How does a protein grip a patch crowded with arginines? Each offers a positive tip, hydrogen-bond donors and a long stem to pack against, and here hydrophobic and acidic groups lie close by. The target is the 50S ribosomal protein L25 from Alphaproteobacteria, and the binder is a nanobody. All structures and binding effects are computed estimates that only experiments could confirm.

Target: MSEITFNANLREKAGKGAARACRREGRIPAVIYGGKKNAVNISLHPVELEKALDLRDFYKSVITISLNGKSEKVVCKDVQFDPVSDMPIHVDFMRN

Starting nanobody: EVQLVESGGGLVQAGGSLRLSCVASGIGASLFWAAWYRQPPGNERDWVATIFGDETFYADSVKGRFTVSRDNAKNTLYLQMNSLEPEDTATYYCWDIWNYIWGQGTLVTVSS

A model of the two together, with the target as the first chain:
């Protein structure tokens, strides 16, 4: 089973304006929630996500999110895809 | 493998117009999520414009003068540059964000 690691950046804002800014900058917005902690808004590199989505076990895999020099273990709960392009436009992670 | 080739650069007088093209080739080429960057002589590469599907985004310095567009049938990204200023002099690069591929660039020189 391939190890999946995403190198993420912290986002200070959530919502539609923040997601639009990610698209402008060439990043994919995501959220980490659960684990009795506050939700954390992050952004992902498209090339890393595209490679990970090619793995048939992606939705079963425990994923490592590298953020600010620290790591979290998560599972992908949902990926929103653009209906025209089938590109991912938002990812939901839950803490493992 | 996706490859990007920019063209349309050249010498133009201030106030003039140019249209740059970026042709994508290879399996998976779509330019659905792509950008233009530029590198002025002796400076770092600066963001110019991004397109994501039908959404377009522009740097403040080019708003109202530049227009990014895509022709899906030709797998080509365009940058229409109007009211050019000497400050627009740079090598312009196309970036396929999804595939993380850069083109080789096309030089635009705007004379005063």
């Amino acid at each position: 089973m391939s190890e999946i690691t995403f190198n993420a950046n912290l986002r200070e804002k959530a919502g539609k304006g923040a997601a639009r800014a990610c698209r402008r900058e060439g990043r994919i917005p995501a959220v980490i929630y659960g684990g009795k902690k506050n939700a954390v808004n992050i952004s992902l590199h498209p090339v890393e996500l595209e490679k990970a989505l090619d793995l048939r076990d992606f939705y079963k895999s425990v994923i490592t999110i590298s953020l600010n020099g620290k790591s979290e273990k998560v599972v992908c709960k949902d990926v929103q895809f653009d209906p025209v392009s089938d590109m991912p436009i938002h990812v939901d992670f839950m803490r493992n | 493998e996706v490859q990007l080739v920019e063209s349309g650069g050249g010498l133009v007088q201030a106030g003039g117009s140019l249209r740059l093209s970026c042709v994508a080739s290879g399996i998976g080429a779509s330019l659905f999520w792509a950008a233009w960057y530029r590198q002025p002589p002796g400076n770092e590469r600066d963001w110019v414009a991004t397109i994501f599907g039908d959404e377009t985004f522009y740097a403040d310095s080019v708003k109202g003068r530049f227009t990014v567009s895509r022709d899906n049938a030709k797998n080509t990204l365009y940058l229409q540059m109007n009211s050019l200023e000497p400050e627009d002099t740079a090598t312009y690069y196309c970036w396929d964000i999804w595939n993380y591929i850069w083109g080789q660039g096309t030089l635009v020189t705007v004379s005063s």

Numbering is sequential along each chain, with no antibody scheme. Every mutation is in the binder, and each variant is compared with its parent, the best design so far.

## Positions 50, 52 and 100

Is predicted binding better after Thr50→Ser/Phe52→Tyr/Tyr100→Ile? In the parent, Thr50 hydrogen-bonds to the backbone of the target's Arg24, Phe52 lies against Arg23, and Tyr100 against Val47.

It is predicted to be far worse. No reliable complex emerges, and the three mutations cannot be judged separately.

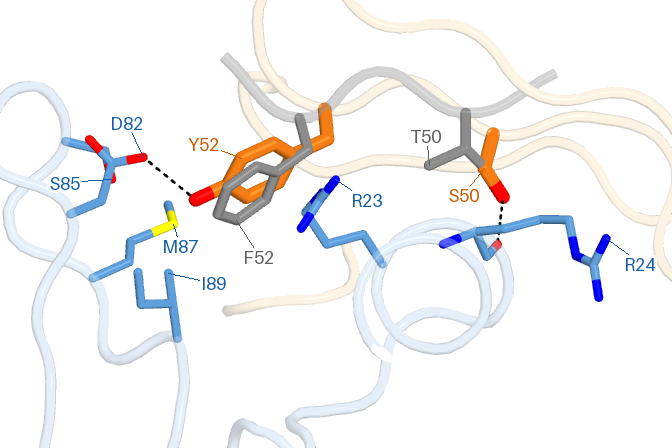
Phe52→Tyr/Thr50→Ser near the target's Arg23, Arg24 and Asp82, with old side chains gray, new ones orange and target residues blue. The close-ups each come from a single predicted structure, whose polar contacts are dashed; the discussion ignores those that don't recur across predictions.

## Position 55

How does Glu55→Tyr alter the interaction? This CDR2 glutamate forms salt bridges with the target's Arg20 and Arg23.

The predicted interaction is greatly diminished, with no dependable pose. A neutral ring presumably cannot replace a charge that serves two arginines.

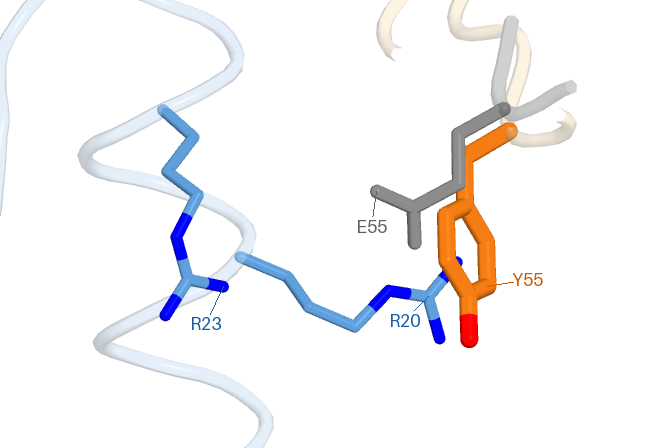
Glu55→Tyr beside the target's Arg20 and Arg23.

## Positions 50 and 57

Is Thr50→Ser/Phe57→Arg an improvement? Both original residues rest on the target's Arg24, and Phe57 also covers Arg20.

No, it is a large predicted step backward, with no trustworthy placement. An arginine among arginines may be repelled, though losing threonine's methyl group could also matter.

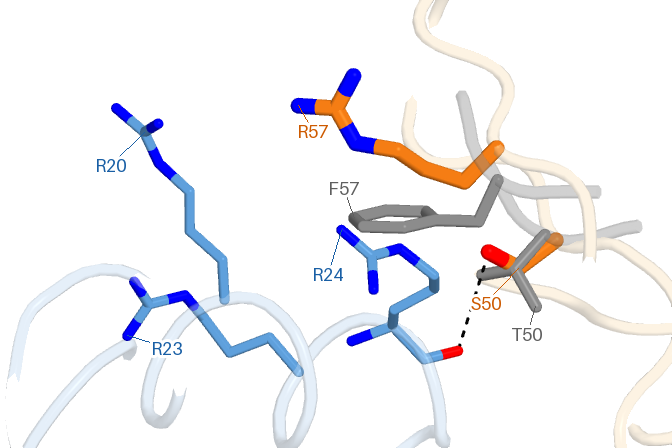
Phe57→Arg/Thr50→Ser by the target's Arg20, Arg23 and Arg24.

## Positions 32, 50 and 100

Is Phe32→Leu/Thr50→Trp/Tyr100→Lys predicted to be the better binder? Phe32, in CDR1, contacts the target's Ser85 and Met87, while Thr50 holds Arg24 and Tyr100 meets Val47.

No, it is modelled as much poorer, and its position is uncertain. Tryptophan may be too bulky for threonine's place, but it is one suspect of three.

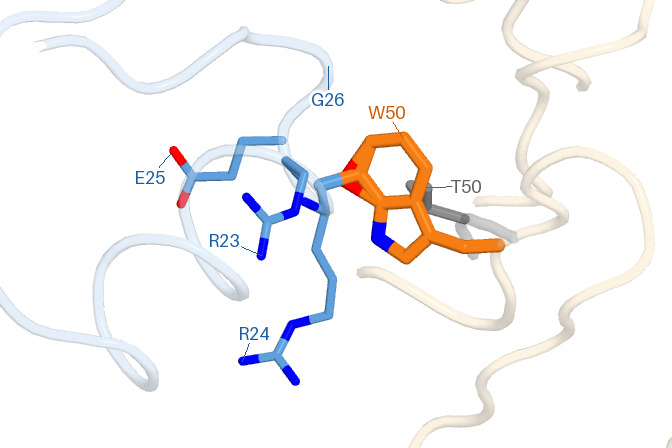
Thr50→Trp near the target's Arg23, Arg24, Glu25 and Gly26.

## Positions 33, 55 and 57

Would Trp33→Phe/Glu55→Asp/Phe57→Ile be expected to raise or lower binding? Trp33 hydrogen-bonds to the backbone of the target's Arg23 and nestles against Gly26, Arg27, Ile28 and Pro46. Glu55 and Phe57 engage the arginines.

Lower it sharply, the prediction says, leaving no credible pose. All three side chains shrink, and phenylalanine lacks a hydrogen-bond donor, so several contacts probably suffer together.

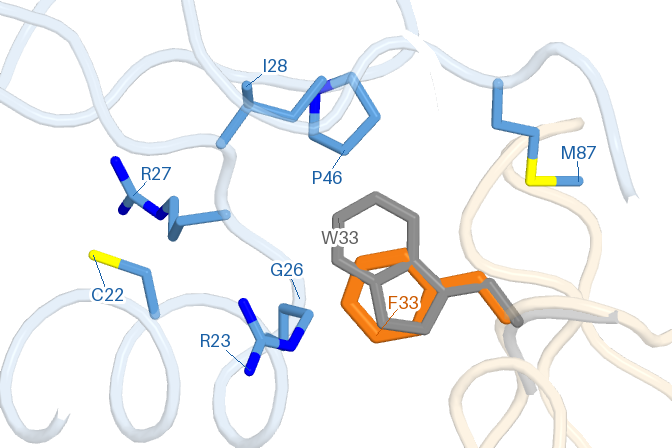
Trp33→Phe, laid onto the parent's pose, near the target's Arg23, Gly26 and Pro46.

## Positions 55 and 97

Might Glu55→Tyr/Ile97→Met be expected to bind more poorly? Glu55 pairs with the target's Arg20 and Arg23, and Ile97, in CDR3, sits against Gly26.

Yes, far poorer binding is expected, without a reliable pose. Tyr55 alone was already costly, so we learn little about methionine.

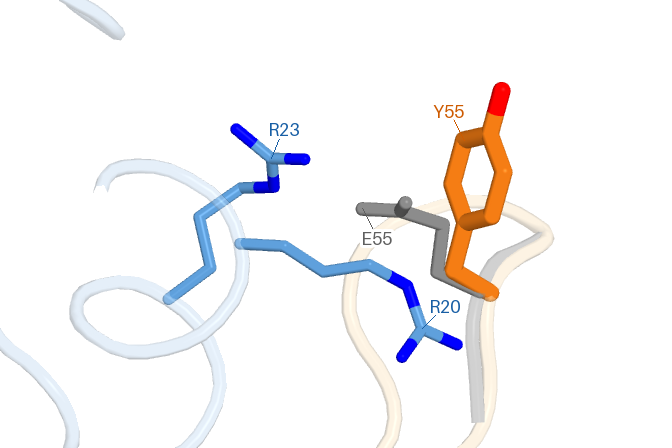
Glu55→Tyr by the target's Arg20 and Arg23.

## Positions 30, 54 and 56

Does Ser30→Phe/Asp54→Gly/Thr56→Pro improve computed binding? Ser30 and Asp54 have no lasting target contact, and Thr56 only grazes the target's Arg20.

No, predicted binding is worse. Phe30 gains packing on the target's Ser85 and Met87, Gly54 stays clear and Pro56 still grazes Arg20, so contacts do not explain the loss. Glycine and proline may disturb the shape of CDR2.

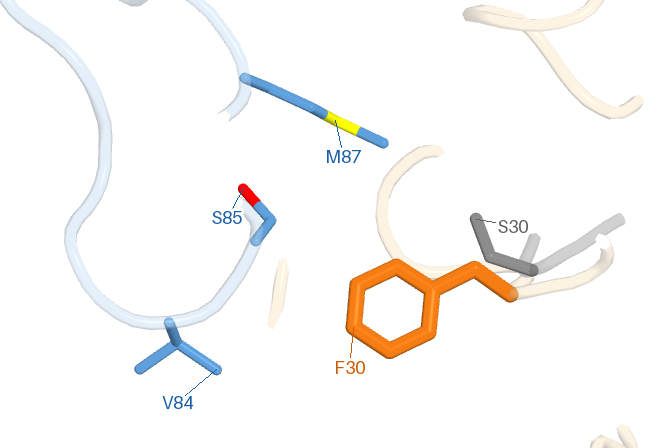
Ser30→Phe near the target's Val84, Ser85 and Met87.

## Position 57

What does Phe57→Asp do to the interaction? The ring lies across the target's Arg20 and Arg24.

The computed interaction is greatly weakened, and no convincing complex forms. An acid looks attractive here, but aspartate may be too short to replace the ring's packing.

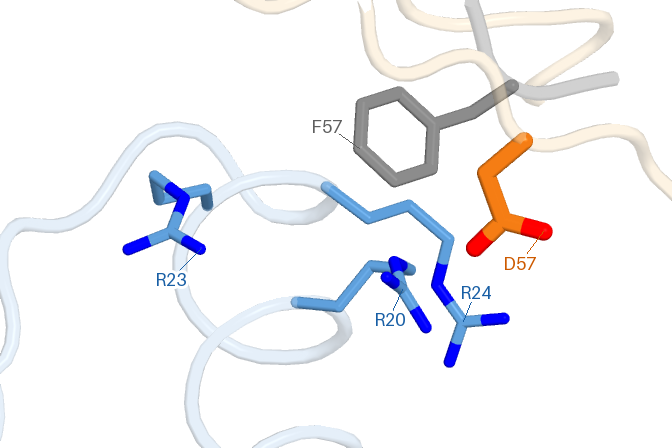
Phe57→Asp beside the target's Arg20, Arg23 and Arg24.

## Position 52

Is Phe52→Tyr an improvement? This CDR2 ring rests on the target's Arg23.

Yes, a predicted improvement, and it becomes the parent. Tyr52 keeps that packing and hydrogen-bonds to the target's Asp82, while the binder's Phe57 now also reaches Arg23. The added hydroxyl likely explains the gain. This mutation was also in the opening variant, which points to its companions for that loss.

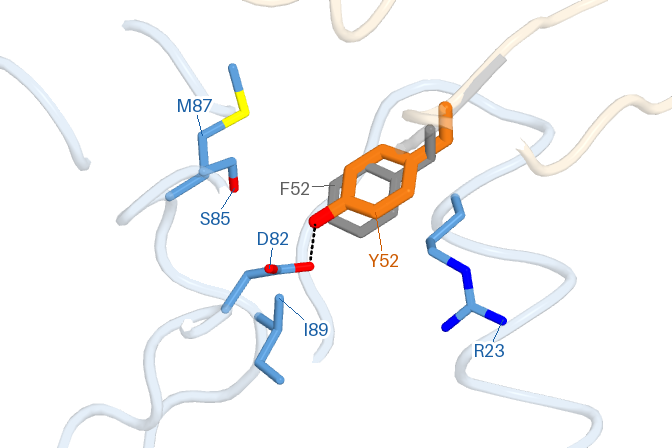
Phe52→Tyr near the target's Arg23 and Asp82.

## Position 33

Is Trp33→Val expected to make a better binder? The indole spans the target's Arg23, Gly26, Arg27, Ile28 and Pro46.

No, a far poorer one is predicted, with no settled pose. Valine presumably cannot fill this space, and its side chain cannot bond to the target's backbone.

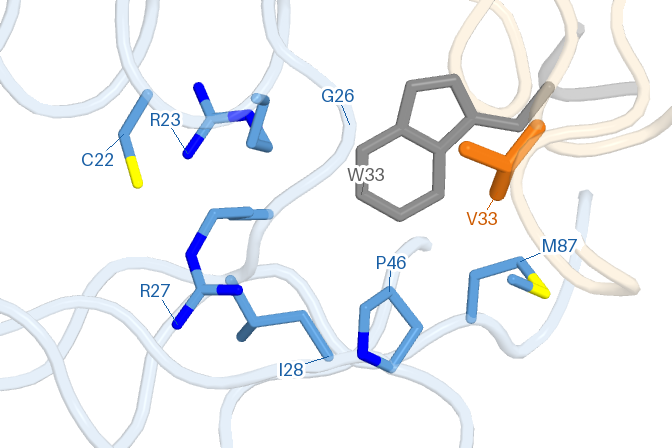
Trp33→Val among the target's Arg23, Gly26, Ile28 and Pro46.

## Positions 52 and 98

Would Tyr52→Phe/Trp98→Tyr be predicted to raise or lower binding? Tyr52 bonds to the target's Asp82, and Trp98, in CDR3, covers Pro46, Glu50, Met87 and Pro88.

Lower it, in the prediction. The Asp82 bond disappears, the binder's Phe57 leaves Arg23, and Tyr98 misses Pro46. Undoing the earlier gain may be explanation enough.

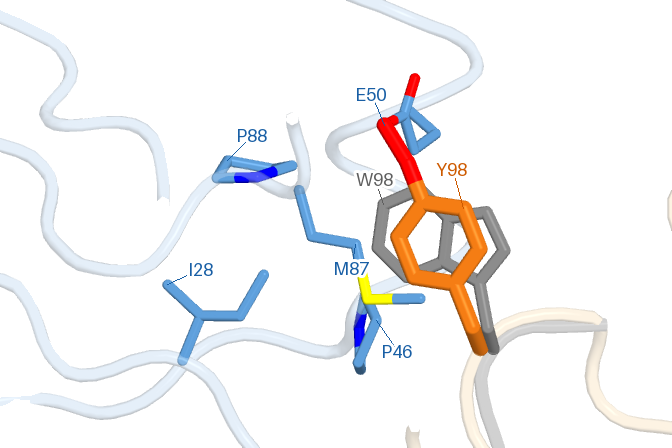
Trp98→Tyr near the target's Pro46, Glu50, Met87 and Pro88.

## Position 57 again

Might Phe57→Asn be predicted to bind more poorly? The parent's ring now touches the target's Arg20, Arg23 and Arg24.

Yes, much poorer binding is expected, with no dependable placement. Asparagine is neutral but as short as aspartate, suggesting that reach matters here.

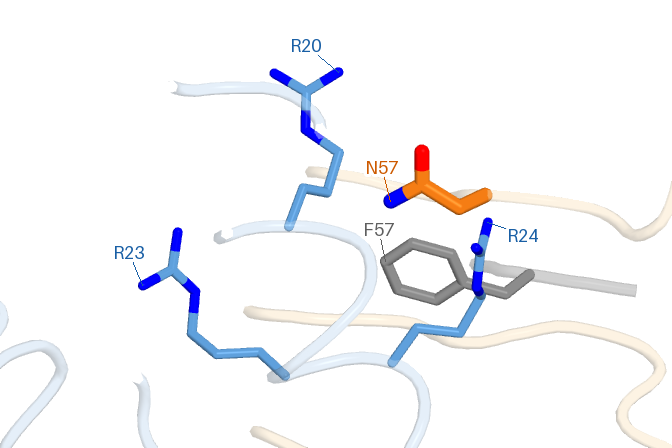
Phe57→Asn by the target's Arg20, Arg23 and Arg24.

## Positions 52, 56 and 100

Is modelled binding better after Tyr52→Trp/Thr56→Val/Tyr100→Arg? Tyr52 links the target's Arg23 and Asp82, while Thr56 and Tyr100 merely brush Arg20 and Val47, respectively.

It is computed to be far worse, with no reliable pose. Losing the hydroxyl and adding bulk at 52 is a plausible cause, though not an isolated one.

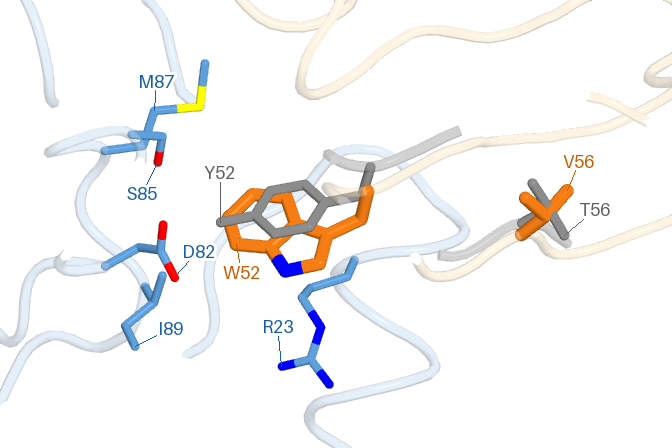
Tyr52→Trp/Thr56→Val near the target's Arg23, Asp82 and Met87.

## Positions 32 and 98

How does Phe32→Tyr/Trp98→Arg alter the interaction? Phe32 lies on the target's Ser85 and Met87, and Trp98 on Pro46, Glu50, Met87 and Pro88.

The predicted interaction is enhanced, and both mutations carry forward. Tyr32 keeps its packing and adds a hydrogen bond to the target's Asp82. Arg98 gives up both prolines but still packs on Met87, forms a salt bridge with Glu50 and bonds to the Ser85 backbone. The binder's Tyr52 also gains Met87. Both mutations seem to supply partners for acidic groups, and we cannot divide the credit.

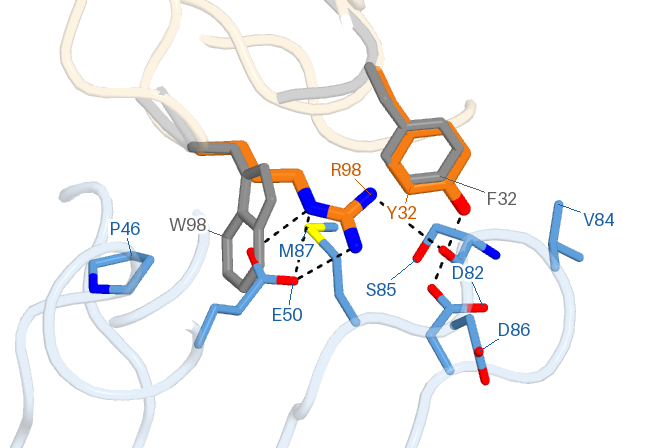
Trp98→Arg/Phe32→Tyr near the target's Glu50, Asp82, Ser85 and Met87.

## Positions 33, 52 and 97

Is Trp33→Tyr/Tyr52→Phe/Ile97→Val an improvement? Trp33 spreads from the target's Arg23 to Ile28, Pro46 and Met87, Tyr52 bonds to Asp82, and Ile97 touches Gly26.

No, it is a large modelled step backward. Tyr33 bonds to the backbone of the target's Arg23, Gly26 and Arg27 but loses Ile28 and Pro46. Phe52 gains Ile89 and loses Asp82, while Val97 keeps Gly26. The new contacts apparently cannot repay what is lost.

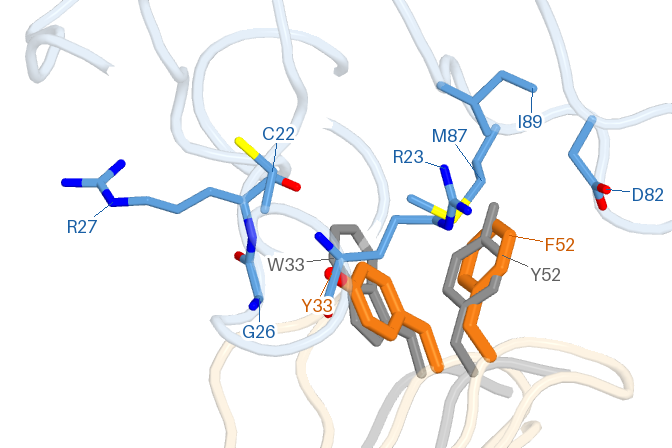
Trp33→Tyr/Tyr52→Phe near the target's Arg23, Gly26, Arg27 and Asp82.

## Positions 55 and 57

Is Glu55→Asp/Phe57→His expected to be the better binder? Glu55 pairs with the target's Arg20 and Arg23, and Phe57 covers both, along with Arg24.

No, it is predicted to be poorer. Asp55 makes no steady contact, and His57 keeps only Arg20. The charge at 55 survives, but seemingly falls short of its partners.

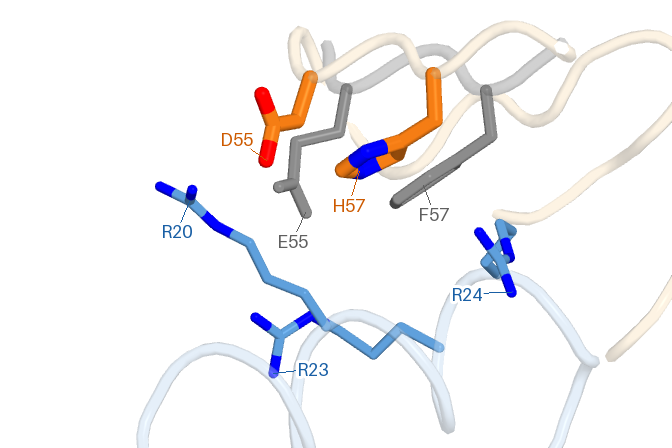
Phe57→His/Glu55→Asp beside the target's Arg20, Arg23 and Arg24.

## Positions 50 and 57 again

Would Thr50→Ile/Phe57→Ala be expected to raise or lower binding? Thr50 bonds to the backbone of the target's Arg24, and Phe57 lies over the arginine cluster.

Lower it greatly, by prediction, with no credible complex. Isoleucine has no hydroxyl and alanine little reach, and either could be responsible.

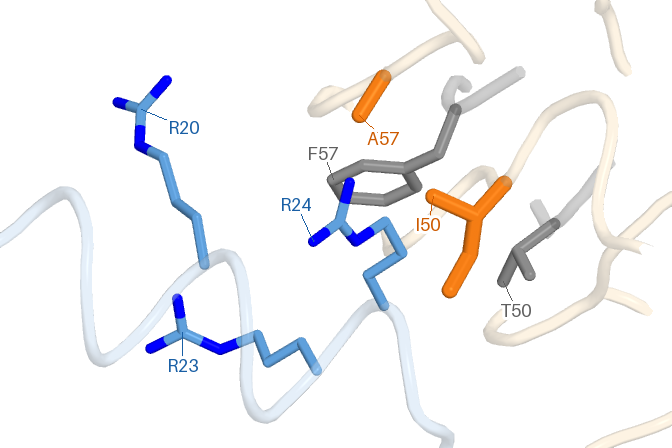
Thr50→Ile/Phe57→Ala by the target's Arg20, Arg23 and Arg24.

## Positions 30, 57 and 100

Might Ser30→Asn/Phe57→Gln/Tyr100→Asp be predicted to bind more poorly? Ser30 has no steady contact, Phe57 covers the target's three clustered arginines, and Tyr100 rests on Val47.

No, it is expected to bind better, and all three mutations are kept. Gln57 packs on the target's Arg20 and Arg24 and hydrogen-bonds to both the side chain and backbone of Arg20, which the binder's Thr56 backbone now also engages. Asn30 stays clear, and Asp100 only skims Val47. Glutamine's extra carbon may provide the reach that asparagine lacked, although no variant tests it alone.

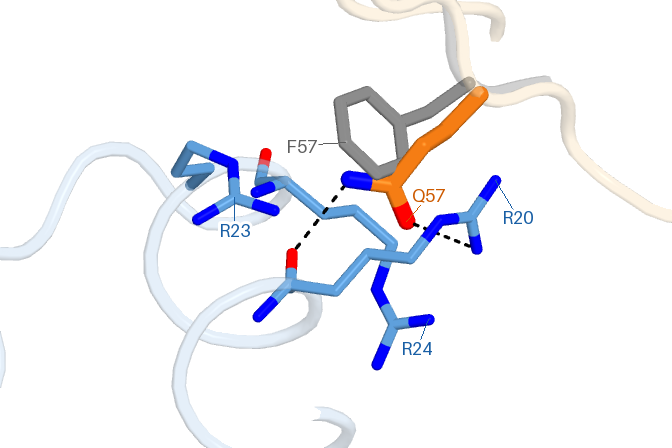
Phe57→Gln beside the target's Arg20, Arg23 and Arg24.

## What this target wants

The best design overall carries Ser30→Asn/Phe32→Tyr/Phe52→Tyr/Phe57→Gln/Trp98→Arg/Tyr100→Asp. It has a confidently modelled interface and is predicted to bind far better than the start.

Final nanobody: EVQLVESGGGLVQAGGSLRLSCVASGIGANLYWAAWYRQPPGNERDWVATIYGDETQYADSVKGRFTVSRDNAKNTLYLQMNSLEPEDTATYYCWDIRNDIWGQGTLVTVSS

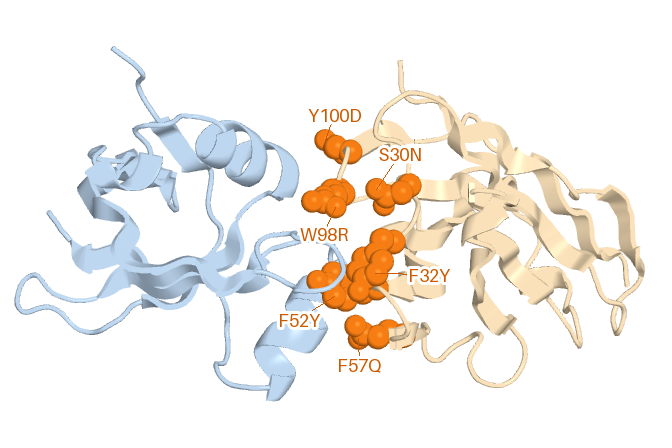
The final complex, target pale blue and binder pale orange, with side chains that differ from the start as orange spheres.

The predictions favor a broad tryptophan at binder position 33 and a long acid, glutamate, at 55, facing the target's Arg20 and Arg23. Position 57 appears to need reach, from phenylalanine or glutamine. Threonine at 50 and the untested framework Trp47 hold the target's Arg24, although position 50 was never changed alone.

Tyrosine at 52 is favored for combining packing with a bond to the target's Asp82. Tyrosine at 32 and arginine at 98, supported only as a pair, do likewise at Asp82 and Glu50.

The predictions argue against shrinking Trp33, neutralizing or shortening Glu55, removing the hydroxyl of Tyr52, or placing a short side chain at 57. They favor polar groups that reach a partner while the packing around them is largely preserved.